Interviewer: The target is a PsbP C-terminal domain-containing protein from Xanthocytophaga, possibly just one domain of it: MGFQLKIFLFVLTVWGVGFQGIPKLKKTKLTDQITVSLPDDFHPMTDDEIAAKYFVSRKPTASFSSADRVADFSFNQTTTPGRQQDLAMLKDFFKSGIRSNFTKVDFIQEGVVQINERDFIVLEYTAELRDEDPNSANKGITRQYSYIVYTTIRNKVNVMAFNCPVQVREHWQPIAKEVMNSIKISGK

The starting design is a 65-residue minibinder: MLDESLKEIVEDGLEDEIPEVPDYLLELFLEAMQNIFPFKVSEKTKKKIFKNFYEIFEKYMKKAE

Co-folded model of the target and the binder:
Amino acid sequence: MGFQLKIFLFVLTVWGVGFQGIPKLKKTKLTDQITVSLPDDFHPMTDDEIAAKYFVSRKPTASFSSADRVADFSFNQTTTPGRQQDLAMLKDFFKSGIRSNFTKVDFIQEGVVQINERDFIVLEYTAELRDEDPNSANKGITRQYSYIVYTTIRNKVNVMAFNCPVQVREHWQPIAKEVMNSIKISGK
Amino acid sequence: MLDESLKEIVEDGLEDEIPEVPDYLLELFLEAMQNIFPFKVSEKTKKKIFKNFYEIFEKYMKKAE
């Protein structure tokens, strides 16, 4: 009785550790200069998937979603000018934009941090948006978890964002942190 | 490319009381919005979001003076 129980608990512990591990991340080339590691089940979004998902139909530089389409990673090389020394000021500007456009925002972290020898603005938050004219399909309320990083490359702002619904944050938040910490940018 | 409905909303809300928004600022605004909103909203909410961002840009430009 006690010996078989100990074996059973050992098997559950080993099995549980394997299931709670971070999924395998695959190195993904965003540009000739930028790589990120994404979960194996992330796939490039088609133009139709992009148009159906995002606020605006504009095509990002790159975008990926999980197999179940619940989580997404997006990347934009923008035309917004900015220099590395401007990141603290740009952080305040981007934070203000987020705070003013959601009904409620809870910042988990904010600041300028170094990722693989390059400085990034980091804004990690949960947010609620109450739609002004809600349709029955969406209930008019959206709650999301977001991990957004900004940097400058050749004096232009580059943006990378990991998003999922708050309901699945516990699963995706540690993965988002690994994804963002994997970003590497060669050159200036 | 610019979303024509978004451009019209911004220009309509600004026409009589505020200088016309240059196209490059509208492009920067649209670029900034995509990563923040990975979900659809109603047209009424979209209009409100664009007006809020315009007000933030206006305040930012005044501080830069």

Where do they meet?

Designer: The binder's second helix, third helix and connecting loop lie against the target. The site includes a target loop carrying Y54, F55, V56 and R58, a helical face with F93 and I98, and strands bearing N76, L129 and Q144. All structures and outcomes here are model predictions, with no experimental test behind them.

Interviewer: The first trial puts K40→A in the binder's loop. What happens?

Designer: Predicted affinity falls. K40 hydrogen-bonds to the backbone of the target's A51 and Y54 and rests against A52 and Y54. Alanine has neither the reach nor the amino group for this, and the binder can no longer be placed reliably.

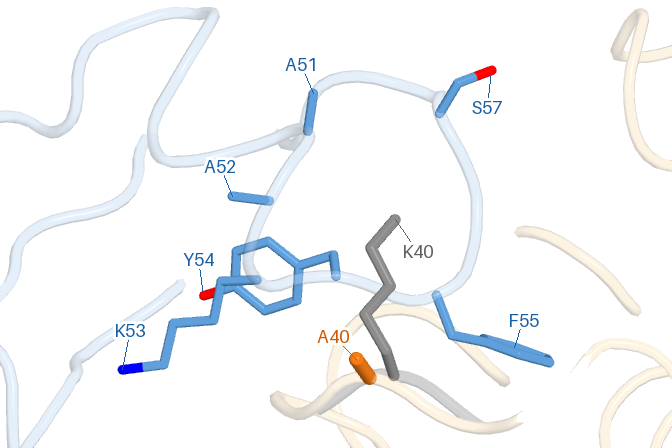
K40→A near target A51, A52 and Y54, with the old side chain gray, the new one orange and target residues blue. Here and below, any dashes link polar atoms that lie close in one sampled model; the discussion ignores those that don't recur across predictions.

Interviewer: And F39→P in the loop, together with F57→N in the third helix?

Designer: The pair is predicted to bind worse, with no dependable binding position. F39 fits against target F102, L129, T142 and Q144, and its backbone pairs with K53 and F55. Proline lacks both the aromatic ring and a backbone NH. Asparagine also replaces a ring that meets target F93, so either substitution could be responsible.

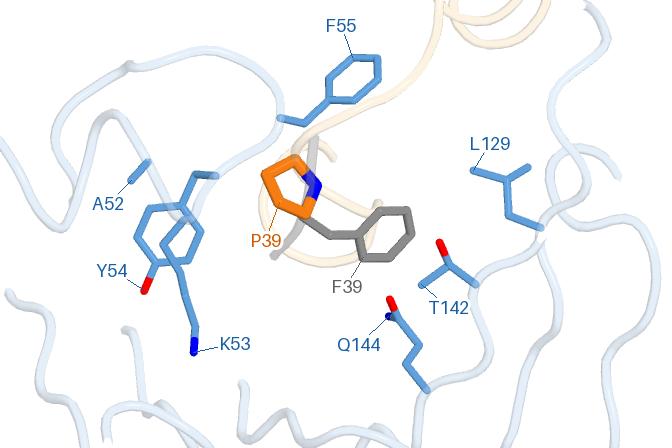
F39→P with target K53, F55, L129, T142 and Q144.

Interviewer: What about E27→Y, in the second helix?

Designer: Computed binding stays about level. The salt bridge to target R58 disappears and tyrosine finds no lasting partner, while the binder's L28 and F29 make new contacts around target T79 and T80. That charge pair seems dispensable here.

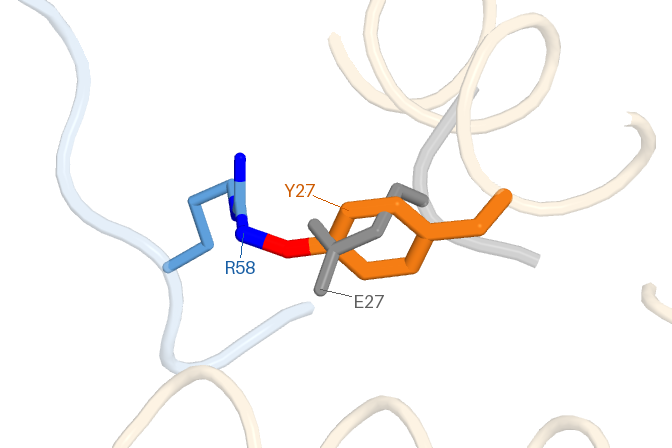
E27→Y beside target R58.

Interviewer: How does F39→M fare?

Designer: It is predicted to bind worse. Methionine keeps the backbone hydrogen bonds and touches target L129, but loses F102, T142 and Q144. A slim, flexible chain probably cannot cover the surface that a flat ring does.

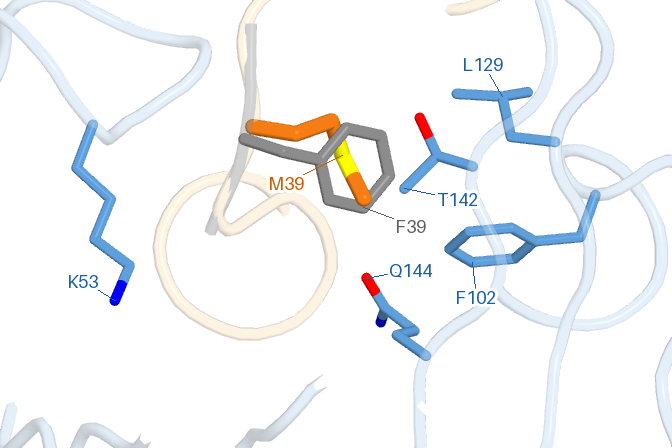
F39→M among target F102, L129, T142 and Q144.

Interviewer: What does K40→E do?

Designer: Computed binding goes down, and the binder's placement becomes uncertain. Lysine can donate hydrogen bonds to the backbone carbonyls of target A51 and Y54. Glutamate is shorter, negative and an acceptor itself, which likely makes it a poor partner for those oxygens.

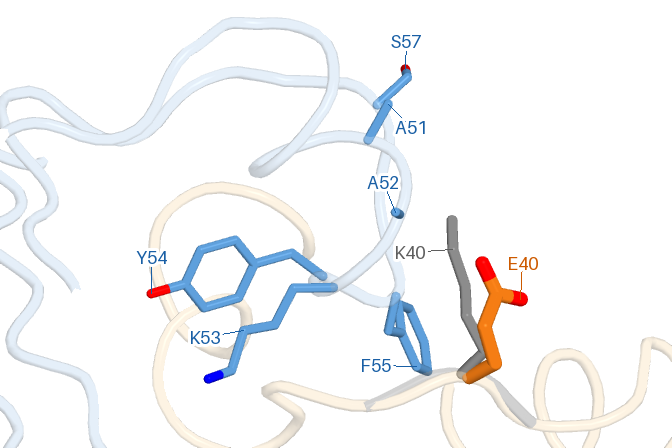
K40→E near target A51, A52 and Y54.

Interviewer: And K40→W?

Designer: Predicted affinity falls, again without a trustworthy arrangement of the two proteins. Tryptophan offers plenty of surface, but bulk apparently cannot replace a flexible chain that lies along target A52 and Y54 and ends in a charged donor.

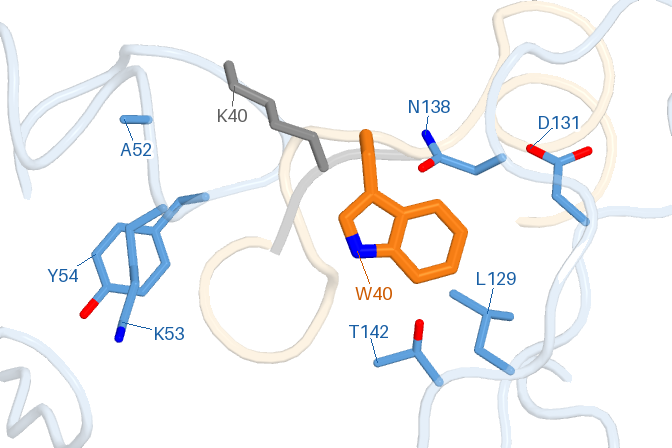
K40→W with target A52, K53, Y54 and L129.

Interviewer: What comes of E31→D, in the second helix?

Designer: Predicted affinity hardly moves. The shorter acid keeps the salt bridge to target R58 and the contact with T78, but gives up glutamate's hydrogen bonds to T79. Those bonds seem to add little overall.

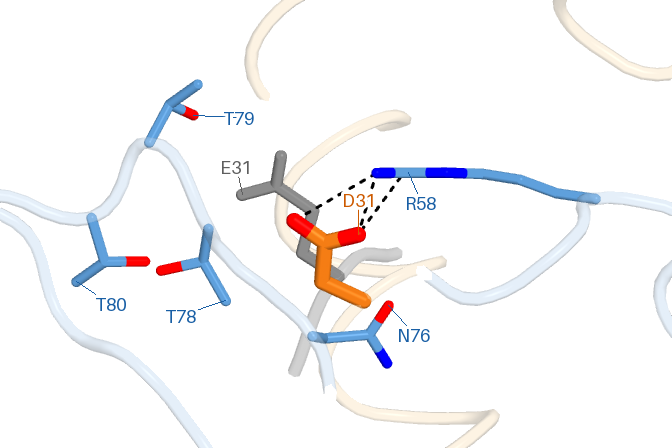
E31→D with target R58, T78 and T79.

Interviewer: And L28→P, in the same helix?

Designer: It is predicted to bind about as well. Leucine leans on target T80, whereas proline touches T79 and forms a backbone hydrogen bond to T80. The binder's F29 gains contacts and Q34 loses some, which may balance out. Proline often disrupts helices, yet seems tolerated here.

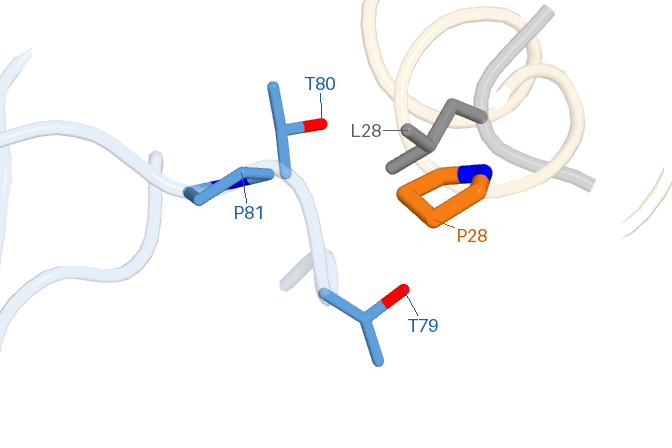
L28→P beside target T79, T80 and P81.

Interviewer: What about K44→R, in the third helix?

Designer: Computed binding is essentially unchanged. Lysine rests against target E132, while arginine has no persistent contact despite sharing its charge. This looks like a peripheral position.

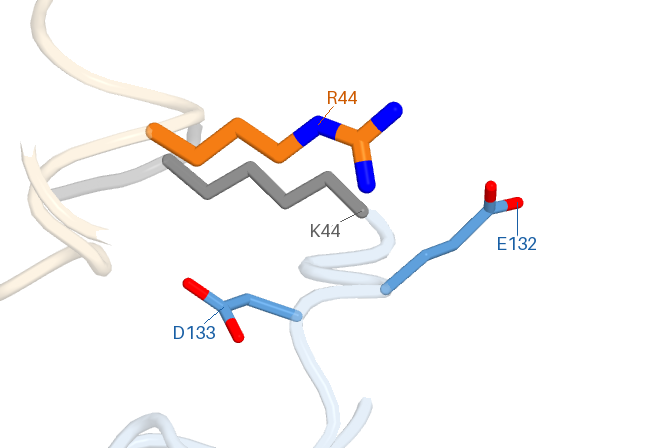
K44→R near target E132 and D133.

Interviewer: How do L6→N, in the first helix, and K40→I do together?

Designer: Computed binding goes down. Asparagine loses leucine's contact with target V56. Isoleucine still touches A52, but its side chain cannot hydrogen-bond to A51 or Y54. That fits the other results at position 40, though L6→N may contribute too.

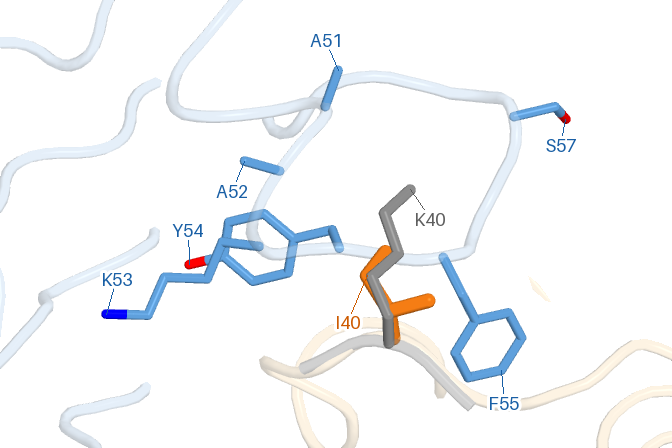
K40→I with target A51, A52 and Y54.

Interviewer: And F39→L?

Designer: The design is predicted to bind worse, and its position on the target is unresolved. Leucine is hydrophobic, as methionine is, so that property alone appears insufficient. The surface around target F102 and L129 seems to need phenylalanine's size and shape.

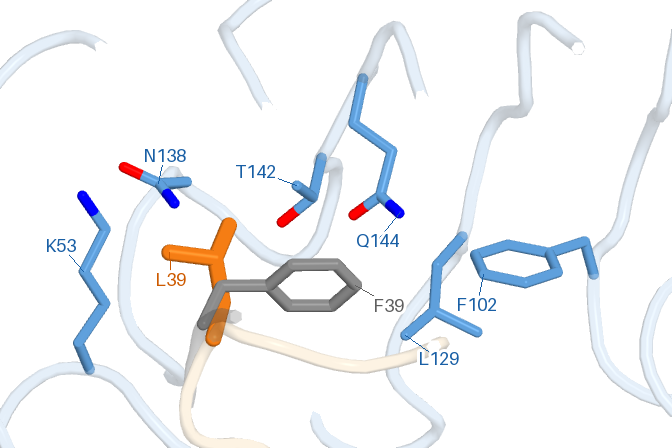
F39→L among target F102, L129, T142 and Q144.

Interviewer: What happens with E4→K, near the binder's N-terminus, plus K46→F in the third helix?

Designer: Predicted affinity rises, making this the best design so far, and both substitutions carry forward. Neither residue at position 4 holds a contact with the target. K46 touches target F55, whereas phenylalanine covers V56 as well. Extra hydrophobic packing is a plausible reason, though this trial cannot separate the two substitutions.

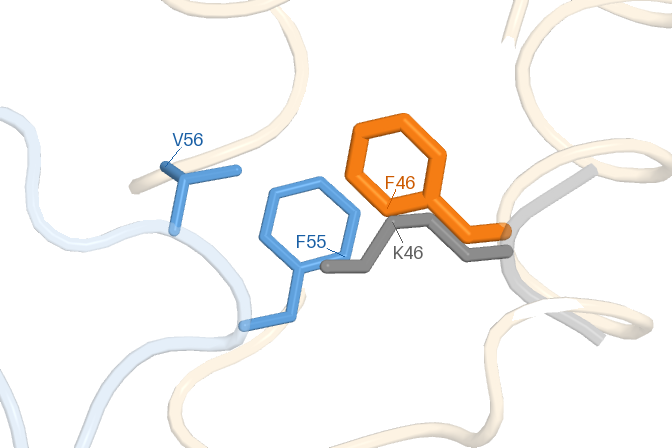
K46→F against target F55 and V56.

Interviewer: What does F46→K do to that design?

Designer: Computed binding goes down, so phenylalanine stays. Lysine touches target F55 and hydrogen-bonds to its backbone, but loses V56. Elsewhere, the binder's M33 also leaves F55, amid other gains and losses. Since K4 is present in both designs, the comparison favors phenylalanine at position 46 in this setting.

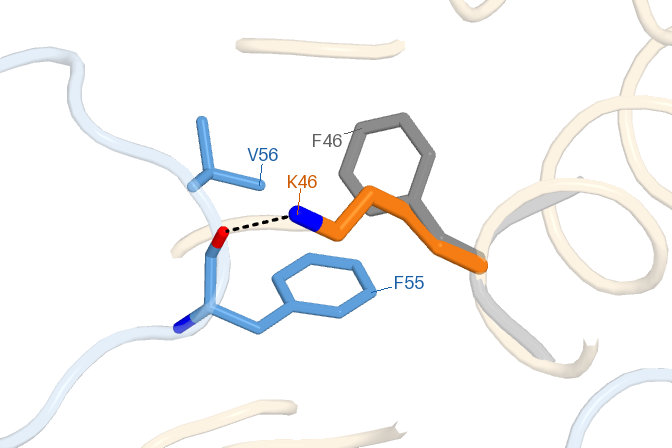
F46→K beside target F55 and V56.

Interviewer: How about E31→V?

Designer: It is predicted to bind better and becomes the best design so far. Glutamate's salt bridge to target R58 and hydrogen bonds to T79 give way to valine packing against N76 and T78. The binder's Y24 now reaches target T80 and P81, while its E27 leaves R58 and meets T78. Aspartate makes little difference at position 31, so the gain probably comes from a compact nonpolar group rather than shortening alone.

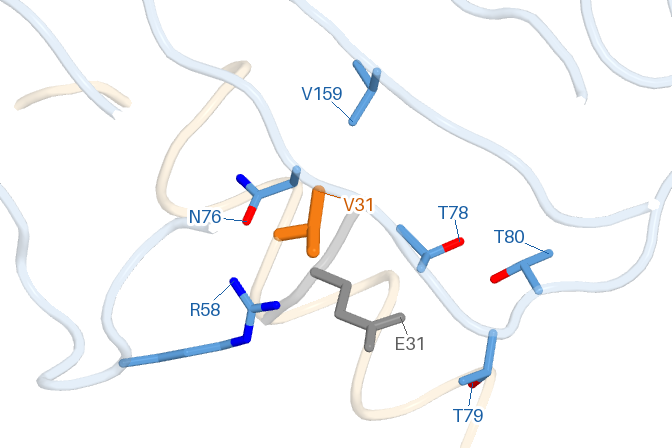
E31→V with target R58, N76, T78 and T79.

Interviewer: And Y24→M with I36→V, both in the second helix?

Designer: Predicted affinity holds roughly steady, and neither is kept. Methionine retains target T80 but loses P81. Valine keeps F102 and the backbone hydrogen bond to Q144, trading I98 for I148. Both positions may tolerate some variation, or the effects may cancel.

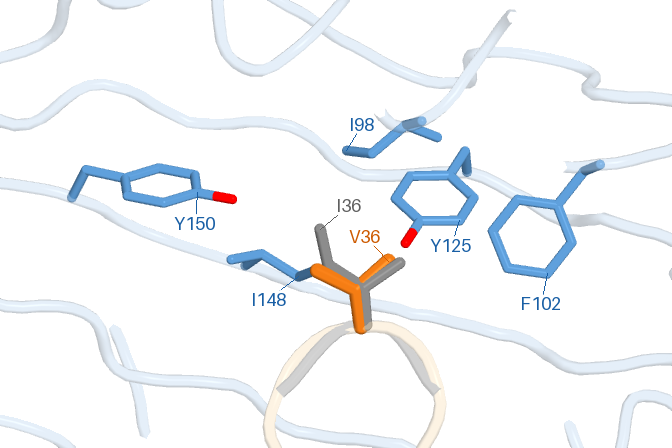
I36→V among target I98, F102 and I148.

Interviewer: What about E27→N with K40→Q?

Designer: Computed binding goes down sharply, and no credible docking remains. In the best design so far, E27 lies against target T78 and hydrogen-bonds to T79, while K40 grips the backbone at A51 and Y54. Glutamine can donate hydrogen bonds, but is shorter than lysine and uncharged. That makes it a suspect, although the loss of E27 could matter too.

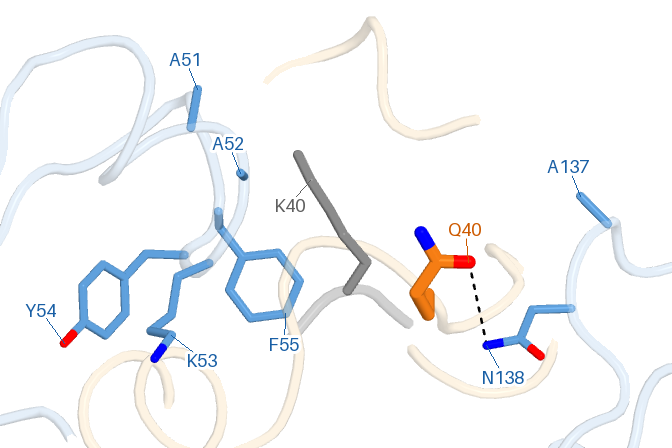
K40→Q near target A51, A52, K53 and Y54.

Interviewer: And F46→K, now with valine at position 31?

Designer: Predicted affinity rises, and lysine is kept. Locally the exchange is the same as before: contact with target V56 goes, and a hydrogen bond to the F55 backbone appears. Farther away, the binder's E27 regains its salt bridge to target R58 and Y24 makes a backbone hydrogen bond to T80, though some other packing is lost. The local contacts do not explain the reversal. The preference at position 46 may depend on how the second helix sits.

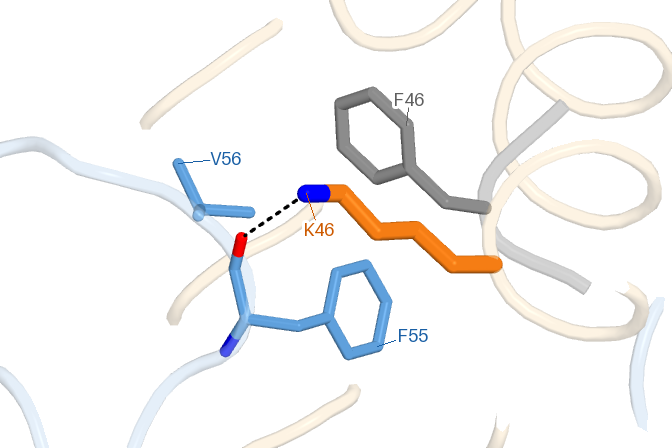
F46→K with target F55 and V56.

Interviewer: Which design is best overall?

Designer: The one from that last trial: MLDKSLKEIVEDGLEDEIPEVPDYLLELFLVAMQNIFPFKVSEKTKKKIFKNFYEIFEKYMKKAE

It differs from the start only by E4→K and E31→V, since position 46 is lysine again. It is predicted to bind far better than the starting design, and its interface is modelled with confidence. Only E31→V has a trial to itself, so the contribution of E4→K remains unknown.

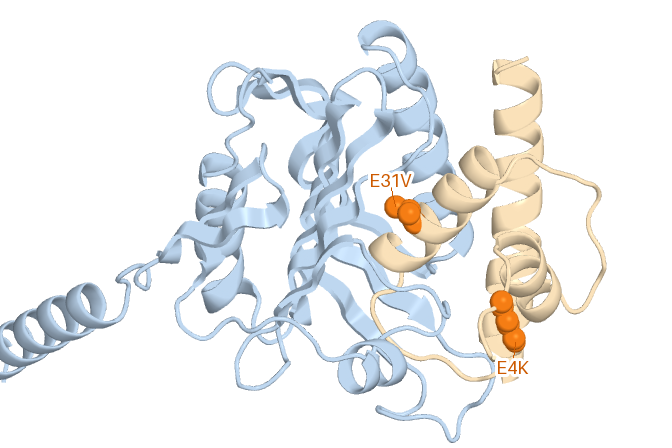
The whole final complex, with the target pale blue, the binder pale orange and side chains that differ from the start as orange spheres.

Interviewer: So what does this target want from a binder?

Designer: The predictions most clearly favor keeping F39 and K40 in the binder's loop. Position 39 suits an aromatic ring against target F102, L129, T142 and Q144, with its backbone free to pair with K53. Position 40 suits a long, positive hydrogen-bond donor reaching the backbone of target A51 and Y54. Every trial altering either residue lowers predicted affinity, including those with methionine or leucine alone at 39, or alanine, glutamate or tryptophan alone at 40.

At binder position 31, the predictions favor small, nonpolar valine over glutamate, and in the final design it sits against target N76 and V159. E27 supplies the nearby polar contacts with target R58 and T79. Position 46 meets target F55, where phenylalanine is preferred alongside E31 and lysine alongside V31.

Around this core, the binder's I36 and F37 pack against target F102, and its F53, I56, F57 and Y60 cover target F93, although none is changed on its own. Binder positions 28 and 44 look more forgiving. Overall, the predictions favor a loop left intact, close nonpolar packing at position 31, and no assumption that a salt bridge is worth keeping simply because it forms.